User: What surface does this nanobody cover on its target, the regulatory protein RecX from Bacillota?

RecX: MKKNRLASSPMDAALDYLSDRARTVREVEEKLDSLNYGEYEVNQVISRLIELKYLDDEKYAADFITTRLATKPISRKKLWTQLYAHKLSKDVINAALEAVTPETEQENALTVAKKFNAQFASLEEHERKQRVTRRLMGRGFGYDAAKCALETIYNNADDVDFSYADDDDGE

Starting nanobody: QVQLQESGGGLVQAGGSLRLSCAVSGILSSIDFVYWYRQAPGKQRELVAIIANKGSPLYADSAKGRFTISRDNTKNTVYLQMDNLKPEDTAVYYCNAQKGFSIYWGQGTQVTVSS

Folding the sequences together gives this model.
Amino acid sequence: MKKNRLASSPMDAALDYLSDRARTVREVEEKLDSLNYGEYEVNQVISRLIELKYLDDEKYAADFITTRLATKPISRKKLWTQLYAHKLSKDVINAALEAVTPETEQENALTVAKKFNAQFASLEEHERKQRVTRRLMGRGFGYDAAKCALETIYNNADDVDFSYADDDDGE
Amino acid sequence: QVQLQESGGGLVQAGGSLRLSCAVSGILSSIDFVYWYRQAPGKQRELVAIIANKGSPLYADSAKGRFTISRDNTKNTVYLQMDNLKPEDTAVYYCNAQKGFSIYWGQGTQVTVSS
Repeated sequence: MKKNRLASSPMDAALDYLSDRARTVREVEEKLDSLNYGEYEVNQVISRLIELKYLDDEKYAADFITTRLATKPISRKKLWTQLYAHKLSKDVINAALEAVTPETEQENALTVAKKFNAQFASLEEHERKQRVTRRLMGRGFGYDAAKCALETIYNNADDVDFSYADDDDGE
Repeated sequence: QVQLQESGGGLVQAGGSLRLSCAVSGILSSIDFVYWYRQAPGKQRELVAIIANKGSPLYADSAKGRFTISRDNTKNTVYLQMDNLKPEDTAVYYCNAQKGFSIYWGQGTQVTVSS
């Protein structure tokens, strides 16, 4: 039978798991559960790590947002989805995303729209505008930000359908 | 970018002491966690100690009572004071720094404890 534990105690296992990247409270909890430590032991380790500031979901969310925005113009909706996949509570995610202002969302949408507009330069303007719109919606930008970006590039966004989105993993 | 350089390893008799240093390029106070790990030949790497930018140090069971991790932000250096060394402590010791989602490793320093 393969041994499920890599360390002699649940605290040692948690610290080892934290050593290769930042983790959320729930991620560490699930890791310890997968190693067959009892619920009481796991809760005691988690509580101690939170008390000593080795686990901090608010800091995790803030660092995540900062890191992602520094590397690409990612939408607020995509950030929400990625943070949720790391098992953060909705309250923590929503509070952290207050740092992503409507102005930031508009600037990022414009940056992405300009990129796609250039990529579709061979298309006639009406078709290009529709294709850029689908790419923006596929990237998760809000209606207001996408509309502002289209108005900036094309002077008119009233003739596009915001209900379609292309598949996009540009994350 | 953060670079790490360990020093202070060497050969020591059982019962002796060594102090390892991990020099951090840049500003240590911007680093969230600094870890000491060790790896003996043929064994998996194991945690020894952690020090956070804020909060108390934490120690693996094997290090409690004998090893002390500390930091000096003015010298951008983290230390591992190792006392009452045993042959079982023989290993390459590595420091690791975590800043946000970035992880940085040093090259390691050899500690050999003779009986």

Reply: It covers a patch of helices and adjoining loops. On RecX, L15, L52 and Y54 meet the nanobody's CDR2, S19 meets its Y35 and Y37, and A22, Y60, D63 and F64 surround F101 of CDR3. Numbering is sequential along each chain, with no antibody scheme. All structures here, and all judgments of whether an edit helps binding, are computed rather than measured.

User: What is your verdict on the nanobody edits S56A/I103N: a help, a hindrance, or neither?

Reply: A predicted hindrance. In the starting design, the backbone of S56 in CDR2 hydrogen-bonds to RecX Y54, and I103 in CDR3 rests against RecX D20. The mutant has no reliable pose, so its contacts are unknown, and neither edit can be singled out.

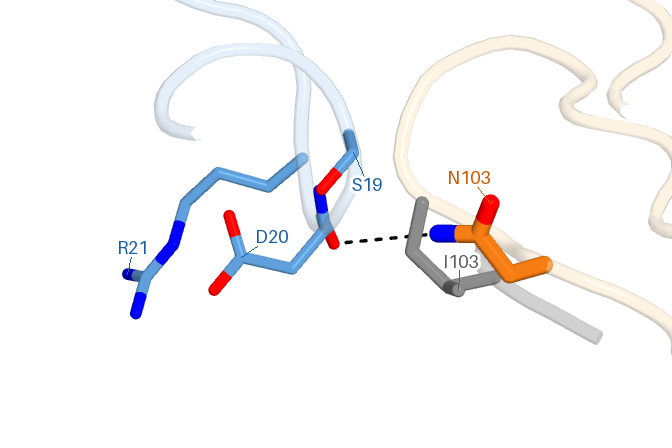
I103N near RecX S19, D20 and R21, with the old side chain gray, the new one orange and target residues blue. In every panel, a dashed line is a polar contact in that particular model; a bond that most other predictions lack is treated as absent in the text.

User: Sort G100N/I103D into one of three bins: stronger binder, weaker binder, or no change.

Reply: Much weaker, as predicted. G100 in CDR3 only grazes the target's A22 and D63. An aspartate at 103 would put negative charge beside RecX D20, which may repel it, but the mutant cannot be placed with confidence and G100N could also contribute.

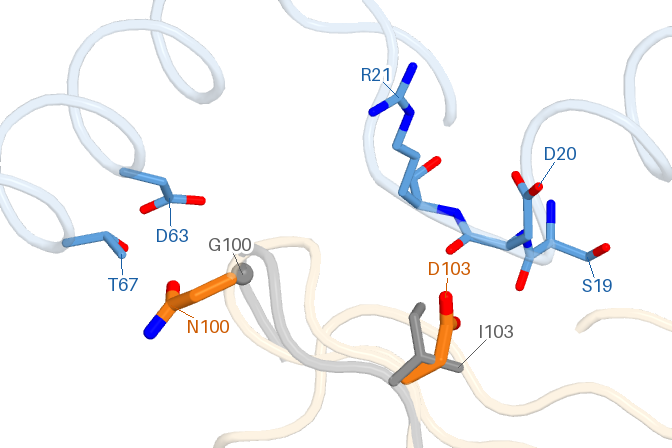
I103D and G100N laid onto the earlier pose, with RecX S19, D20, R21, D63 and T67.

User: Is D32E/A52V better, worse, or the same as the running best?

Reply: Far worse, by the prediction. D32 in CDR1 forms a salt bridge with RecX K59 while lying near the like-charged D63, and the nanobody's A52 sits against RecX Y54. Both edits add bulk and might crowd these contacts, though no dependable pose shows it.

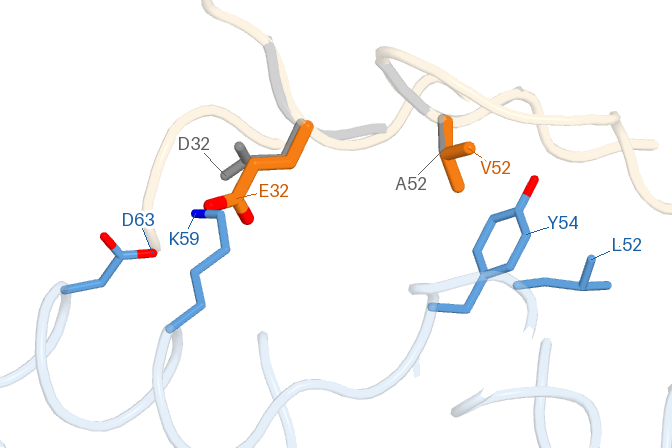
D32E and A52V laid onto the earlier pose, with RecX L52, Y54, K59 and D63.

User: Does S56E/Q98L/F101L/I103A help, hinder, or do neither?

Reply: It is expected to hinder. Besides changing 56 and 103, it replaces Q98, a CDR3 residue that brushes RecX L18, R21 and A22, and removes the broadly contacting ring of F101. The pose becomes uncertain, and the individual effects cannot be separated.

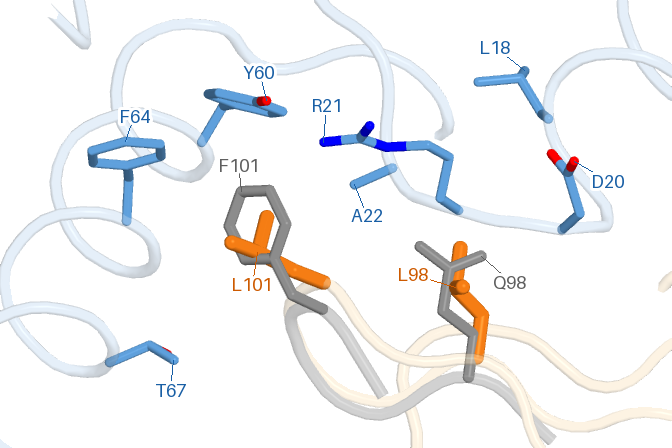
F101L and Q98L with RecX L18, D20, R21, A22, Y60, F64 and T67.

User: Which bin for G100K: stronger, weaker, or no change?

Reply: A much weaker binder is predicted. Lysine might seem to suit the target's acidic D63, which the glycine skims, yet no convincing pose emerges. The contacts do not explain the loss in this sequence.

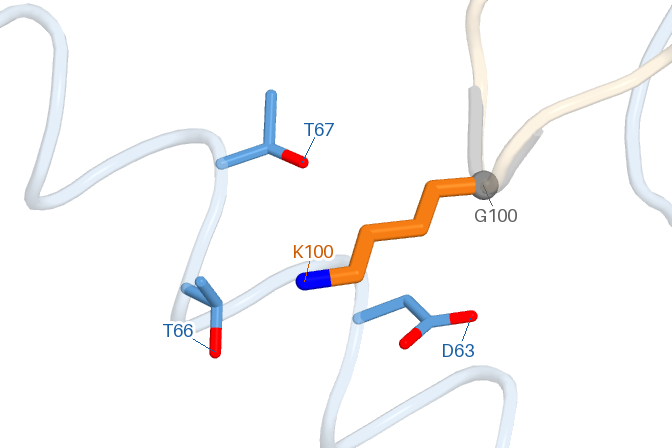
G100K laid onto the earlier pose, with RecX D63, T66 and T67.

User: How does F33I compare with the running best?

Reply: It is computed to be far worse. F33 in CDR1 lies against RecX Y54, and with isoleucine the nanobody has no trustworthy placement. A flat aromatic ring probably fits that tyrosine better than a branched chain does.

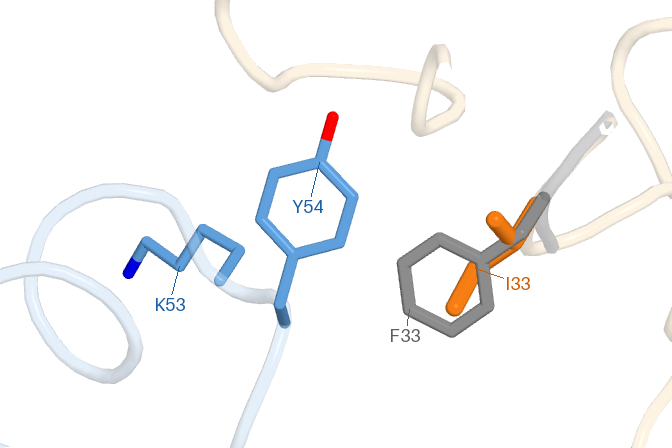
F33I with RecX K53 and Y54.

User: And your verdict on I103A?

Reply: A predicted help, and it becomes the running best. Alanine still touches RecX D20, as isoleucine does. Elsewhere, the nanobody's Y37 gains a hydrogen bond to RecX D16, Q98 settles against RecX R21, and G100 forms a backbone-to-backbone hydrogen bond with RecX A22. The smaller side chain may let CDR3 sit closer to this target loop.

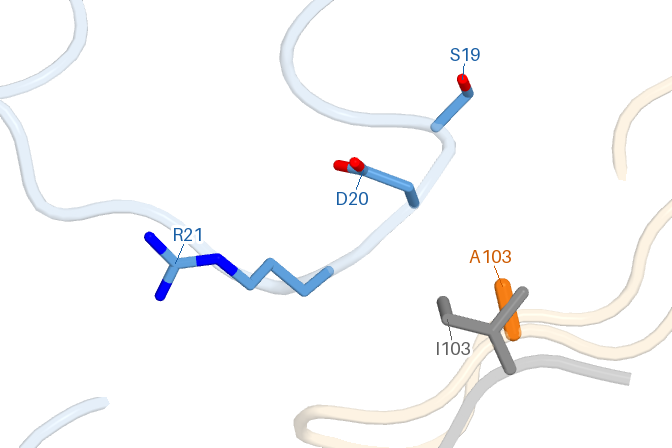
I103A with RecX S19, D20 and R21.

User: Sort A103L: stronger, weaker, or no change?

Reply: Much weaker, by the computation. The alanine's contact with RecX D20 gives way to an uncertain pose. Together with the isoleucine comparison, this suggests there is little room for a bulky hydrophobic group beside that aspartate.

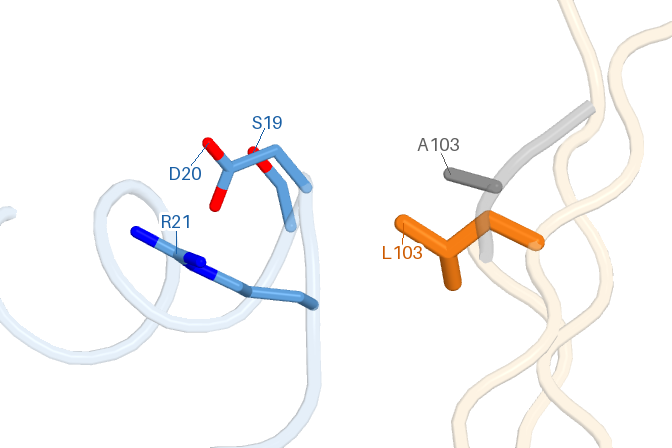
A103L with RecX S19, D20 and R21.

User: Is D32Q/L58W/N96Q/A103Y better, worse, or the same?

Reply: It is modelled as far worse, with no reliable pose. D32Q removes the charge that pairs with RecX K59. L58W enlarges a CDR2 side chain lying on the target's L15, L52 and Y54, N96Q lengthens a CDR3 residue that hardly reaches RecX S19, and A103Y puts bulk beside RecX D20. Any of these could contribute.

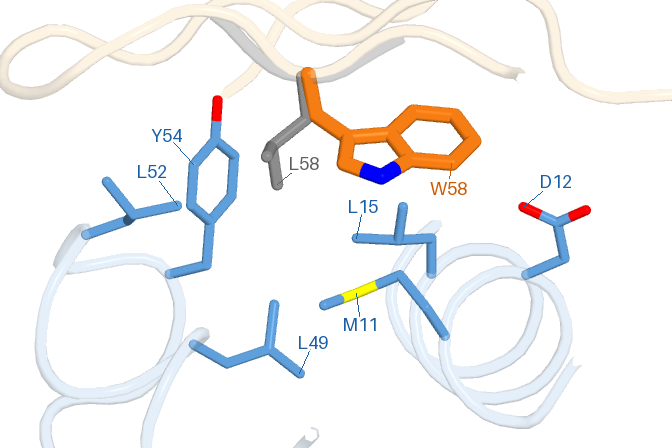
L58W laid onto the earlier pose, with RecX M11, D12, L15, L49, L52 and Y54.

User: Would G100I be a help, a hindrance, or neither?

Reply: Neither, really, in the prediction, so it is not kept. Isoleucine trades the backbone hydrogen bond with RecX A22 for packing against Y60, D63, F64 and T67. The nanobody's F101 loses the target's A22 and Y60 but gains T67, Q98 gains contacts with RecX L18 and A22, and Y37 loses its bond to RecX D16. Gains and losses seem to cancel.

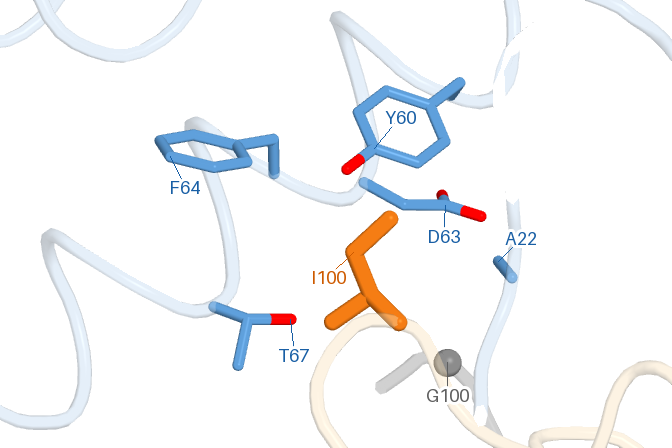
G100I with RecX A22, Y60, D63, F64 and T67.

User: Where does S56E/G100K fall: stronger, weaker, or no change?

Reply: Much stronger, as predicted, and both edits join the running best. E56 keeps the backbone bond to RecX Y54, adds a salt bridge with RecX R48 and leans on RecX L52. K100 keeps the backbone bond with RecX A22 and lies against the acidic D63, while Q98 gains contact with RecX S19. G100K alone fares badly in the starting sequence, so its effect appears to depend on context, whether A103, E56 or both.

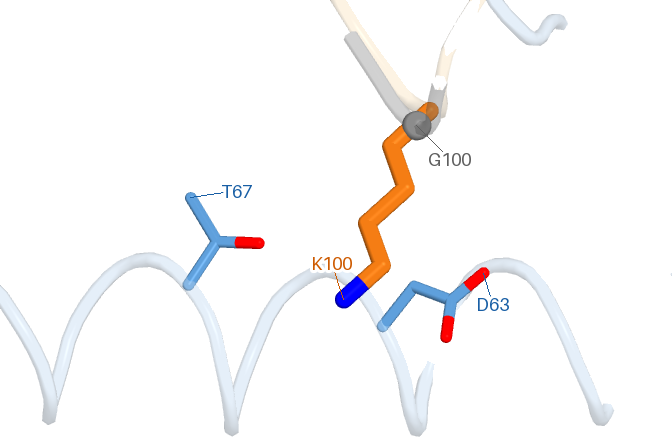
G100K with RecX D63 and T67.

User: Is Y35V/L58I better than the running best, worse, or the same?

Reply: Predicted to be worse. Y35 in CDR1 hydrogen-bonds to the target's backbone at L15, L18 and S19, whereas valine has no hydroxyl and scarcely reaches S19. I58 touches the same RecX residues as leucine, L15, L52 and Y54. The lost tyrosine is the likelier cause, despite new hydrogen bonds elsewhere, though it is not tested alone.

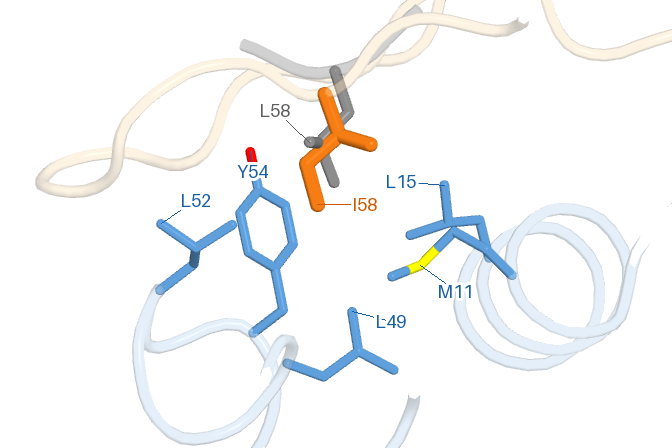
L58I with RecX M11, L15, L49, L52 and Y54.

User: What is the verdict on I50R/F101L?

Reply: A large predicted hindrance. I50 in CDR2 nestles against RecX L15 and Y54, a hydrophobic spot that probably suits a charged arginine poorly. F101L also shrinks the side chain spanning the target's A22, Y60, D63, F64 and T67. With the pose unresolved, either or both could be responsible.

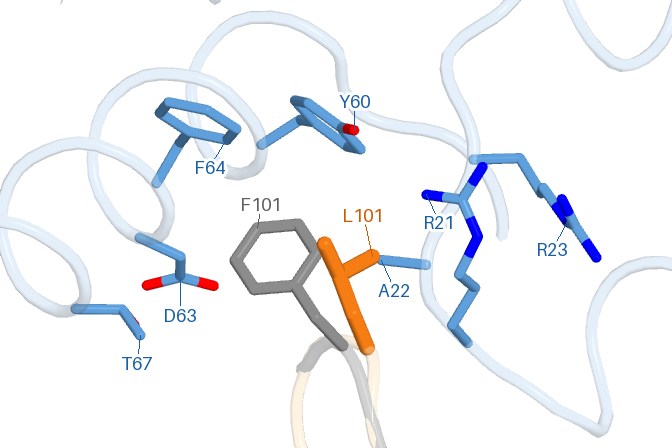
F101L laid onto the earlier pose, with RecX R21, A22, R23, Y60, D63, F64 and T67.

User: Sort A52P/E56Y/L58Y/N96R into its bin.

Reply: A stronger binder is predicted, and this mutant becomes the running best. P52 stays against RecX Y54. Y56 gives up the salt bridge with RecX R48 but keeps the other contacts and adds a backbone-to-backbone bond with RecX L52. Y58 leaves that leucine, keeps the target's L15 and Y54, reaches M11, and hydrogen-bonds to D12 and, through its own backbone, to Y54. R96 hydrogen-bonds to RecX S19 and lies against S19 and D20, where asparagine hardly makes contact. Longer side chains with polar tips plausibly suit these spots, but the credit is shared.

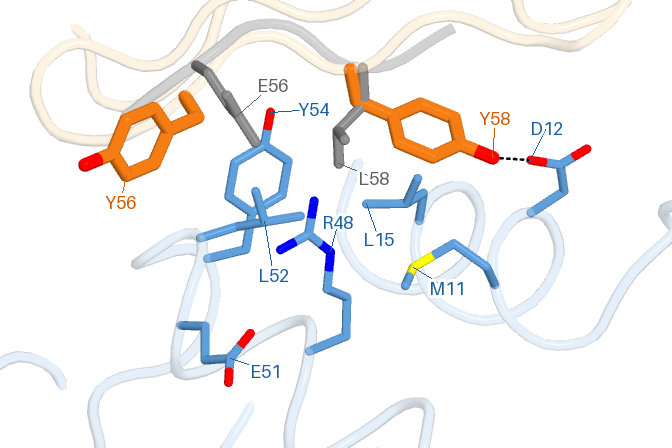
L58Y and E56Y with RecX M11, D12, L15, R48, E51, L52 and Y54.

User: Is Y56W better, worse, or the same?

Reply: About the same, by the prediction, so tyrosine stays. Tryptophan keeps the packing on RecX L52 and the backbone bonds to L52 and Y54. Those bonds need no particular side chain, which may explain the tolerance.

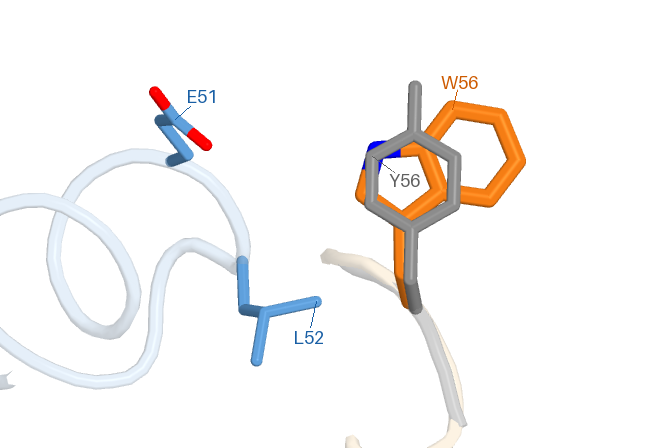
Y56W with RecX E51 and L52.

User: Does Y56W/P57L help, hinder, or do neither?

Reply: It is expected to do neither, and the running best is unchanged. W56 again reproduces the tyrosine's contacts. In CDR2, P57 only skims RecX Y54, and leucine only skims RecX L52 and Y54, so it seems to add little.

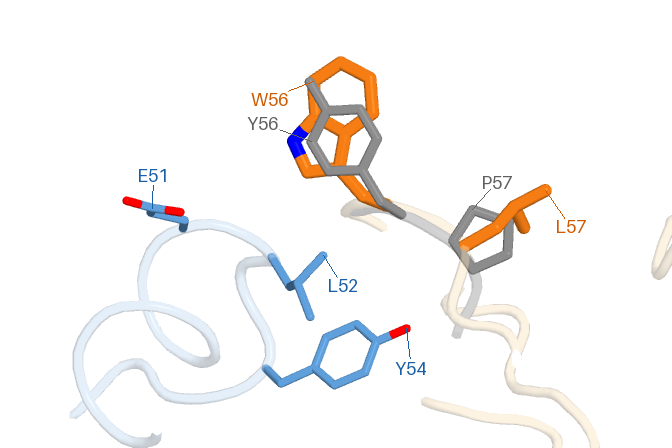
Y56W and P57L with RecX E51, L52 and Y54.

User: Stronger, weaker, or no change for P57Y/F101L?

Reply: Much weaker, as computed. Y57 remains at the fringe of RecX Y54. Where F101 touches the target's R21, A22, Y60, D63, F64 and T67, leucine keeps only Y60 and F64. The nanobody's P52 and Y58 also lose their hold on RecX Y54. The missing ring is a likely cause, but the tyrosine may disturb CDR2 as well.

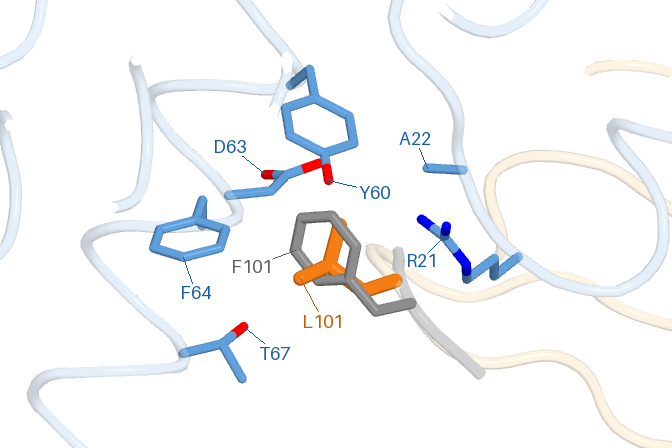
F101L with RecX R21, A22, Y60, D63, F64 and T67.

User: Which design comes out best overall?

Reply: The one carrying A52P/S56Y/L58Y/N96R/G100K/I103A. It has a confidently modelled interface and is predicted to bind far better than the start.

Final nanobody: QVQLQESGGGLVQAGGSLRLSCAVSGILSSIDFVYWYRQAPGKQRELVAIIPNKGYPYYADSAKGRFTISRDNTKNTVYLQMDNLKPEDTAVYYCRAQKKFSAYWGQGTQVTVSS

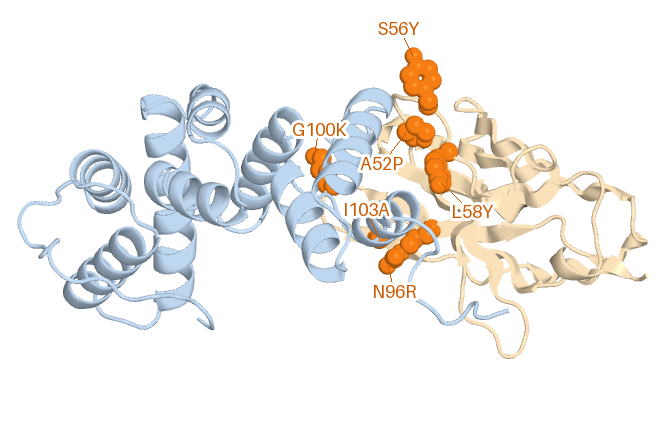
The whole final complex, with RecX pale blue, the nanobody pale orange and side chains that differ from the start as orange spheres.

User: So what does this target want from a binder?

Reply: The predictions favor hydrophobic and aromatic cover over RecX L15 and Y54, supplied by the nanobody's F33, L47, I50, P52 and Y58, whose hydroxyl can also reach RecX D12. At 56, tyrosine and tryptophan serve about equally. Around RecX S19 they favor Y35 and the hydrogen-bonding Y37 and R96, while D32 pairs with RecX K59. In CDR3 they favor a phenylalanine at 101 spanning the patch around RecX Y60 and F64, and a small alanine at 103 beside RecX D20. Lysine at 100 is favored only in combination with other edits.

They argue against bulk at 103 and against replacing the ring of F33 with isoleucine. On weaker evidence, since these edits never appear alone, they also discourage shrinking Y35 or F101, putting a charge at 50, or placing an acid next to RecX D20.